The target was an archaeal SCP2 domain-containing protein: MSEAKELIKKMCDLQNSNEEIQKEMAGWSGVVQYKLDGEEFYVEYKSDGTCEFKEGVHSSPTFTVVAPPDFWLAVLKGQEDPVSGFMMGKYRIEGNIMEAQRLAGVIKKFQGKFEL

The starting binder was a 121-residue nanobody (VHH): QVQLQESGGGLVQAGGSLRLSCAASGTDVSRNLLGWYRQAPGKEREFVAAILAFGITSYADSVKGRFTISRDNAKNTVYLQMNSLKPEDTAVYYCAVVDPGPRYVNGPDYWGQGTQVTVSS

Predicted structure:
């Protein structure tokens, strides 16, 4: 399990245990699929602000993040900007680009704010 | 057919300001990811700024606090306000858009022709 995958799972656990984060996340639902250099897993986001981490490939994800694990880890830690990284071709998105823009906003809002 | 037309470049003294415009057709600036890049002679093209559909912006470190990206959805136009210009900002500035359709997206799909910005000392 890559460090990026571990952190995404921990972020999902933190979201489910923190009502303030749930309020910030509420009102959107969707499935974010990850493909990190052979690792496949996804997070289901629910409109109440909770989420569910799952292994494998979802049959109909809202969008898919295809990224090198080390780069995505740097994004999660606030060392790389997900918008500039995307614009420079450092990772790619498959699927609904409008919904993917929401993830970039969430990442930028919460970069470096989680103590694990 | 997507077309991007930059304007507003020119010669300016250091410390001055310029506002670049990017008029878009064949794509909707309100729904797509647009940005500015620049390329100085003999250098690789570098990212400058981007604006997302929801108003989220991103800037290269070298321009943070000096440049502001914005858009006017009614005019289908994206702007780059450049303040406190330095000689190292001298470059051709390109507008770019990500408009890939529903499948695979990997950076900008369409580019403008560029507009020259020259900052004298």
């Amino acid at each position: 399990m890559s460090e990026a995958k571990e952190l995404i799972k921990k972020m999902c656990d933190l979201q489910n245990s923190n009502e303030e984060i749930q309020k910030e996340m509420a009102g959107w639902s969707g499935v974010v699929q990850y493909k990190l250099d052979g690792e496949e897993f996804y997070v289901e986001y629910k409109s109440d602000g909770t989420c569910e981490f799952k292994e494998g490939v979802h049959s109909s994800p809202t969008f898919t993040v295809v990224a090198p694990p080390d780069f995505w880890l740097a994004v999660l830690k606030g060392q790389e900007d997900p918008v500039s990284g995307f614009m420079m071709g450092k990772y790619r998105i498959e699927g609904n680009i409008m919904e993917a823009q929401r993830l970039a906003g969430v990442i930028k809002k919460f970069q470096g704010k989680f103590e694990l | 057919q997507v077309q991007l037309q930059e304007s507003g470049g020119g010669l300016v003294q250091a410390g001055g300001s310029l506002r670049l415009s990017c008029a878009a057709s064949g794509t909707d600036v309100s729904r797509n990811l647009l940005g500015w890049y620049r390329q100085a002679p003999g250098k690789e093209r570098e990212f400058v700024a981007a604006i997302l559909a929801f108003g989220i912006t991103s800037y290269a470190d070298s321009v943070k606090g000096r440049f502001t990206i914005s858009r006017d959805n009614a005019k289908n136009t994206v702007y780059l306000q450049m303040n406190s210009l330095k000689p190292e900002d001298t470059a051709v500035y390109y507008c770019a858009v990500v408009d890939p359709g529903p499948r695979y997206v990997n950076g900008p799909d369409y580019w403008g022709q560029g507009t020259q910005v020259t900052v004298s000392s």

The site combined helical target residues, including V83, F86, M87, M98 and Q101, with a strand running from R92 to E94. Target M87 lay against binder L33, Y37, F47 and A50, while CDR2 covered target V83, M98 and Q101, and CDR3 met the strand. Numbering is sequential along each chain, without an antibody scheme. All structures and binding outcomes were computed predictions, and none was measured experimentally.

## Round 1: L52Y and R103S

In this binder, L52Y and R103S reduced predicted binding. In CDR2, L52 had rested against target V83 and Q101, while the backbone of R103 in CDR3 had hydrogen-bonded to target G95. The variant could not be placed reliably, so the responsible replacement remained unknown.

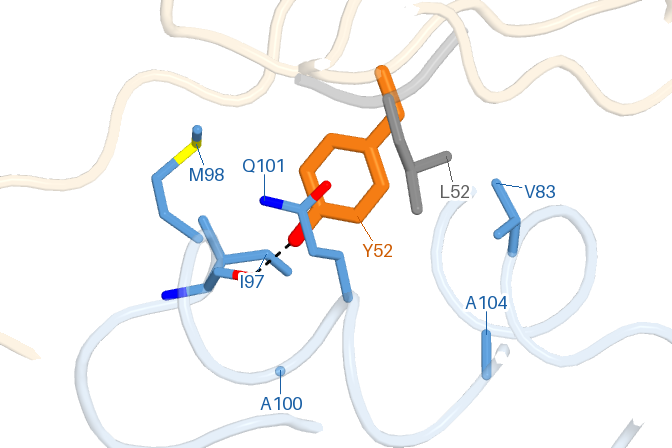
L52Y is shown near target V83 and Q101, with the old side chain gray, the new one orange and target residues blue. These views use one predicted model apiece and draw its polar contacts as dashes; the text goes by what most predictions agree on, which may be fewer bonds.

## Round 2: L33I and D109H

Introducing L33I and D109H increased predicted affinity, and both were carried forward. In CDR1, I33 kept leucine's contacts with target F86 and M87 and added Q101, perhaps through its different branching. Position 109 made no lasting contact before or after, although removing its negative charge could have mattered indirectly.

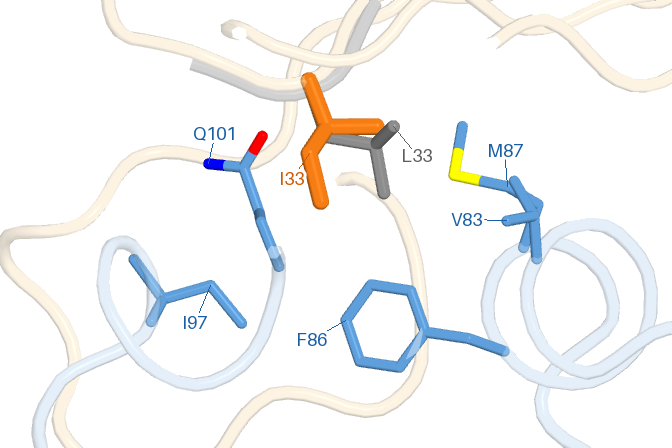
L33I is shown with target F86, M87 and Q101.

## Round 3: F54D, P100F and N106W

With F54D, P100F and N106W, the binder was predicted to be far inferior to the best design so far. F54 had lain against target Q101 and R102, whereas the small, charged aspartate only grazed Q101. Binder F100 spread over target I97, M98 and Q101, and W106 over G89, Y91 and R92, but CDR3 lost its backbone hydrogen bonds to target I93 and G95. These losses apparently outweighed the added aromatic packing.

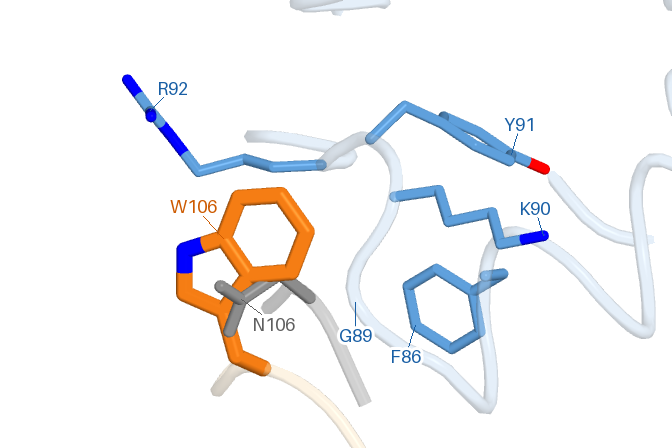
N106W is shown with target G89, Y91 and R92.

## Round 4: I33V and S58D

Modeling suggested that, upon I33V and S58D, the binder lost much affinity. The shorter V33 gave up target F86. Binder S58 had hydrogen-bonded to target D81, and aspartate instead placed one negative charge beside another. That repulsion may have outweighed its new salt bridge to target K108 and hydrogen bond to the S84 backbone.

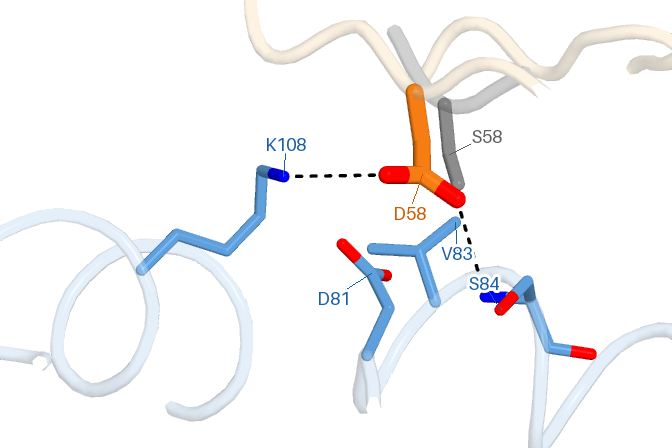
S58D is shown with target D81, S84 and K108.

## Round 5: R31W and L52F

Together, R31W and L52F weakened predicted binding. Binder W31 kept arginine's contact with target M98 and formed a backbone hydrogen bond to Q101, while F52 added target M87 and A104 to leucine's contacts. However, binder F54 lost target Q101 and binder V98 lost target M87, suggesting that the larger rings displaced their neighbors.

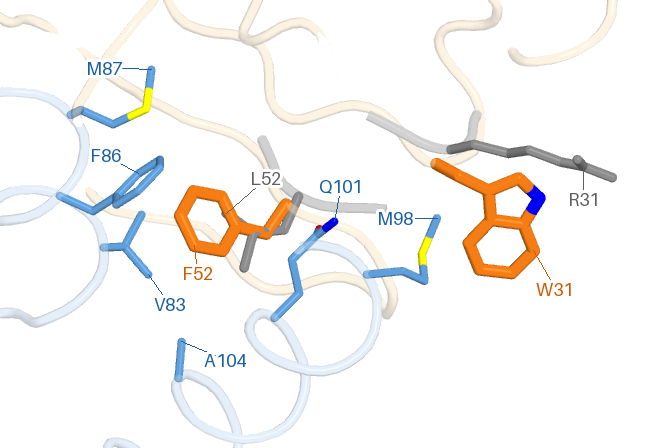
L52F and R31W are shown with target V83, M87, M98 and Q101.

## Round 6: L52Y, F54H and Y104W

Introducing L52Y, F54H and Y104W sharply decreased predicted affinity. The original residues had covered target V83, Q101, R102 and E94, but the variant had no dependable binding arrangement. Every variant with an aromatic residue at binder position 52 had fared worse, hinting at limited room, though each carried other replacements.

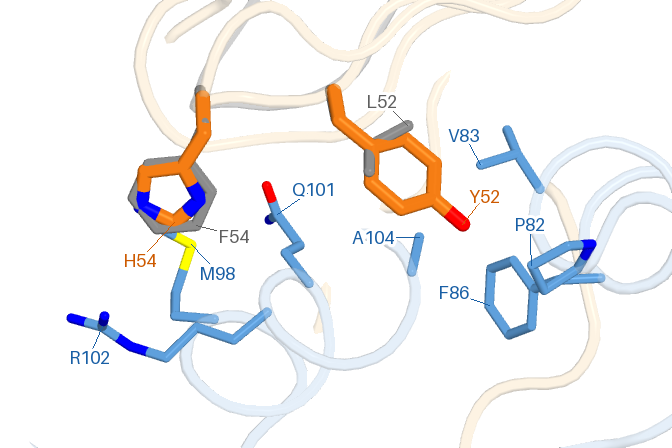
L52Y and F54H are shown with target V83, Q101 and R102.

## Round 7: P100T and V105A

P100T and V105A made the binder superior to the best design so far in predicted binding, and both were retained. T100 settled against target I97, which proline had only brushed. A105 preserved valine's contacts with target F86 and I97 and its backbone hydrogen bond to I93. The smaller side chain and the removal of a rigid proline may have let CDR3 sit more comfortably.

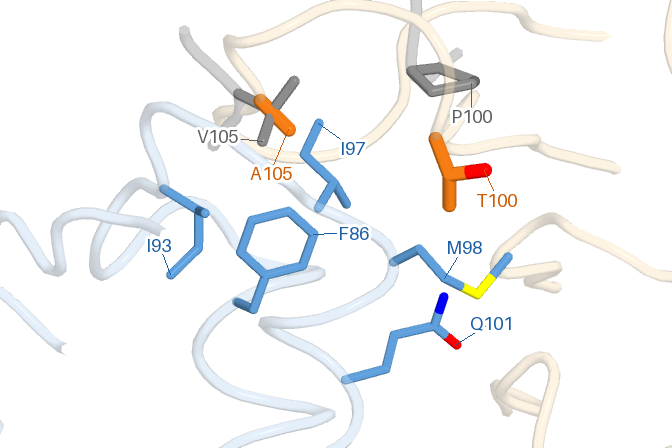
V105A and P100T are shown with target F86, I93 and I97.

## Round 8: R103N and A105V

Modeling suggested that, upon R103N and A105V, the binder lost affinity. Neither position remained in steady contact, and their backbone hydrogen bonds to target G95 and I93 disappeared. Valine had supported the I93 bond in earlier designs, so its size alone did not explain the detachment.

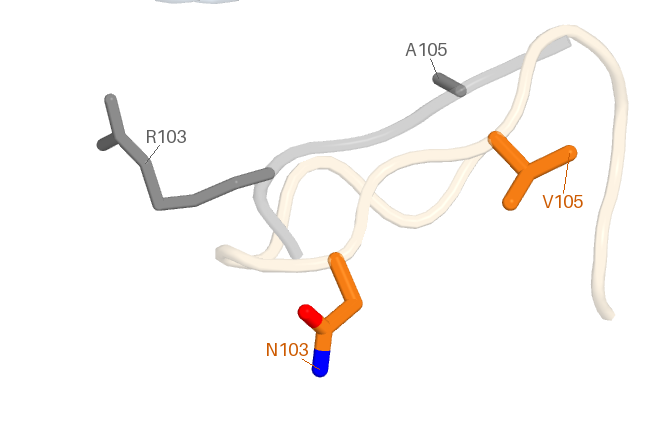
R103N and A105V are shown with the old binder laid onto the new pose and no target residue close enough to draw.

## Round 9: I33V, P102N and N106R

In this binder, I33V, P102N and N106R boosted predicted binding, and all were carried forward. N106 had touched target R92, whereas the longer arginine also reached Y91 and G89 and hydrogen-bonded to the G89 backbone, despite the like charge of R92. Binder G107 gained a backbone hydrogen bond to target F86. V33 kept target M87 and Q101, and position 102 remained peripheral. N106R was thus the likeliest contributor, and the tolerance of V33 pointed toward S58D as the problem in round 4.

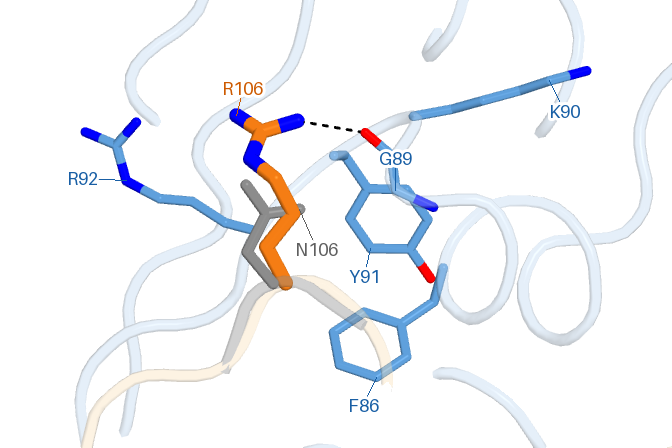
N106R is shown with target G89, Y91 and R92.

## Round 10: G35K and T100S

Introducing G35K and T100S greatly decreased predicted affinity and left the binder's placement uncertain. G35 had lain at the edge of target M87, where a long, charged lysine might not fit. Serine also lacked the methyl group of T100, which had rested against target I97 and M98.

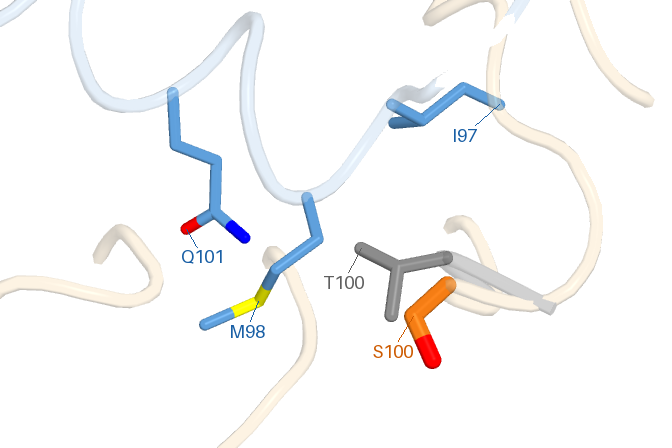
T100S is shown near target I97 and M98, with the variant laid onto the earlier design's pose.

## Round 11: V33L, A50F and T100M

V33L, A50F and T100M were predicted to leave the binder far inferior to the best design so far. No reliable pose emerged. Binder V33 and A50 had both touched target M87, and T100 had touched I97 and M98. Since the starting design accommodated L33, crowding by F50 or M100 seemed the likelier cause.

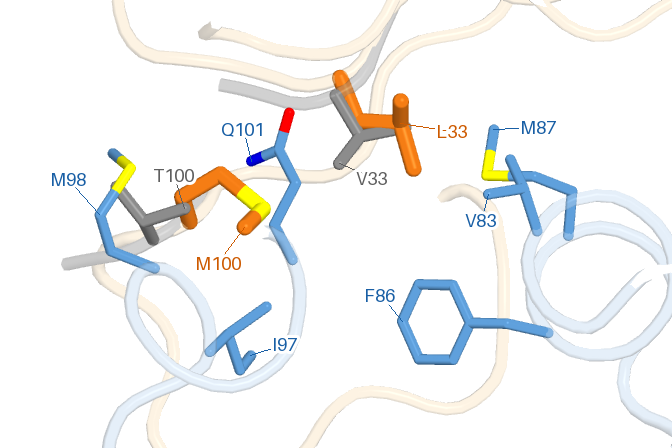
T100M and V33L are shown with target M87, I97 and M98.

## Round 12: S58L, T100I and G107K

Modeling suggested that, upon S58L, T100I and G107K, the binder lost considerable affinity. Its position could not be established, so any explanation was tentative. Leucine could not reproduce serine's hydrogen bond to target D81, isoleucine added bulk beside target I97 and M98, and lysine replaced a glycine bonded to the backbone of target F86.

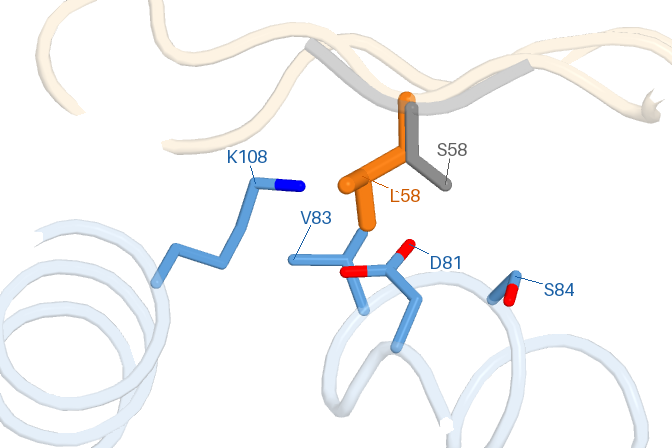
S58L is shown near target D81 and V83, with the variant laid onto the earlier design's pose.

## Round 13: D99S and Y104N

In this binder, D99S and Y104N did not appreciably alter predicted binding, and neither was adopted. Position 99 only skimmed target I97 with either side chain. Y104 had packed against target R92 and E94, whereas asparagine touched them lightly, suggesting that the ring was dispensable.

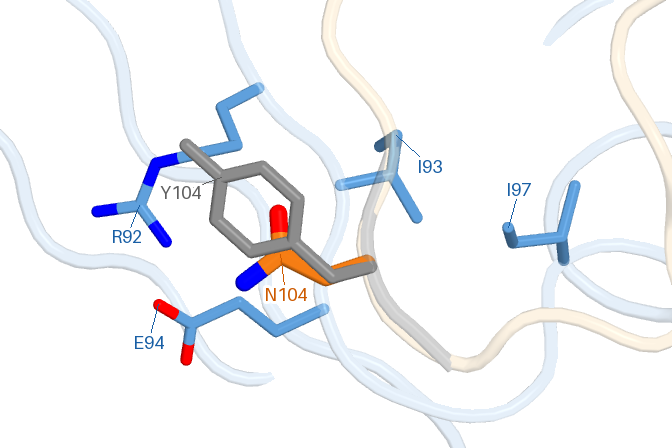
Y104N is shown with target R92 and E94.

## Round 14: N102T and A105L

Introducing N102T and A105L markedly decreased predicted affinity. Position 102 remained at the fringe of target G95 and I97. L105, however, lost alanine's packing against target F86 and I97 and its backbone hydrogen bond to I93. Leucine was probably too large to let the backbones pair.

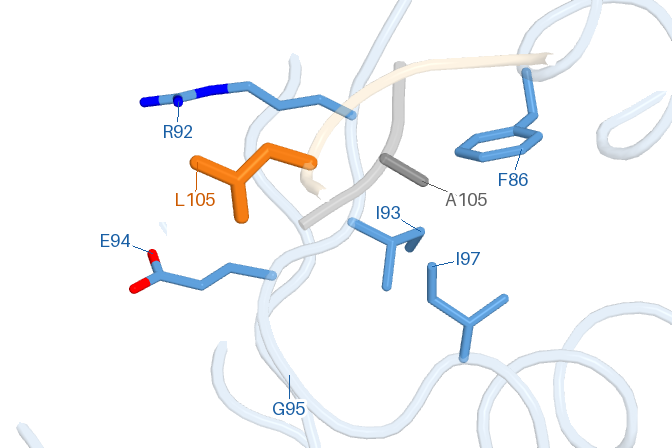
A105L is shown with target F86, I93 and I97.

## Round 15: T57V, T100Y and A105G

With T57V, T100Y and A105G, predicted binding was inferior to that of the best design so far. Binder G105 kept the backbone bond to target I93 but, lacking a methyl group, no longer packed against F86 or I97. Y100 also lost target I97 while keeping M98, and V57 gave up a faint contact with target K108. Leaving these hydrophobic residues less covered was a plausible cost.

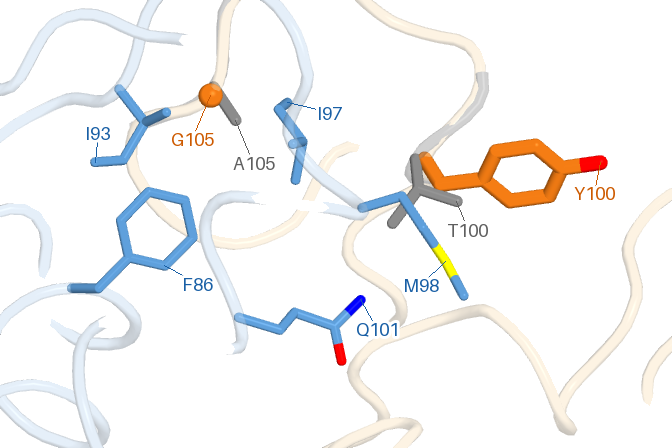
A105G and T100Y are shown with target F86, I97 and M98.

## Round 16: Y104L and G107K

Modeling suggested that, upon Y104L and G107K, the binder lost much of its affinity. L104 only brushed target R92 and E94, as the tolerated asparagine had. K107 lost glycine's backbone bond to target F86, and neighboring R106 let go of target G89. G107K was therefore the stronger suspect, perhaps because the loop needed glycine's conformational freedom.

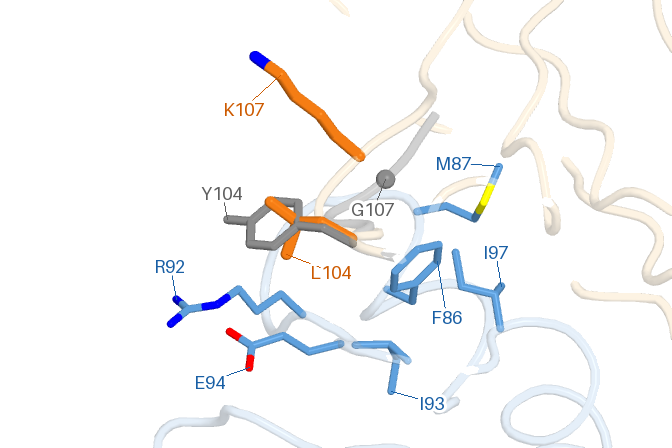
Y104L and G107K are shown with target F86, R92 and E94.

## What the target favored

The best design came from round 9 and was predicted to bind far better than the start, with a confidently modeled interface. It carried L33V, P100T, P102N, V105A, N106R and D109H: QVQLQESGGGLVQAGGSLRLSCAASGTDVSRNVLGWYRQAPGKEREFVAAILAFGITSYADSVKGRFTISRDNAKNTVYLQMNSLKPEDTAVYYCAVVDTGNRYARGPHYWGQGTQVTVSS

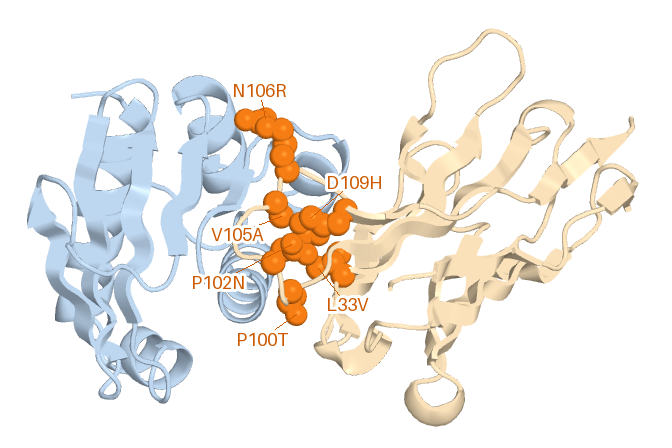
The final complex is shown with the target pale blue, the binder pale orange and side chains that differ from the start as orange spheres.

Because replacements were always combined, individual preferences remained inferences. The predictions favored enclosing target M87 with binder V33, Y37, F47, A50 and V98, with valine or isoleucine acceptable at position 33. In CDR2, they favored aliphatic L52 against target V83, aromatic F54 against M98, Q101 and R102, and a small, neutral hydrogen-bond donor, S58, beside D81.

In CDR3, they favored backbone hydrogen bonds from binder positions 103, 105 and 107 to target G95, I93 and F86, respectively. The preferred side chains were threonine at binder position 100, alanine at 105, a long hydrogen-bonding arginine at 106 and glycine at 107, while positions 99 and 104 tolerated small polar residues. The predictions argued against added bulk at binder positions 35, 50, 52, 105 and 107, negative charge beside target D81, and extra packing gained at the expense of backbone pairing.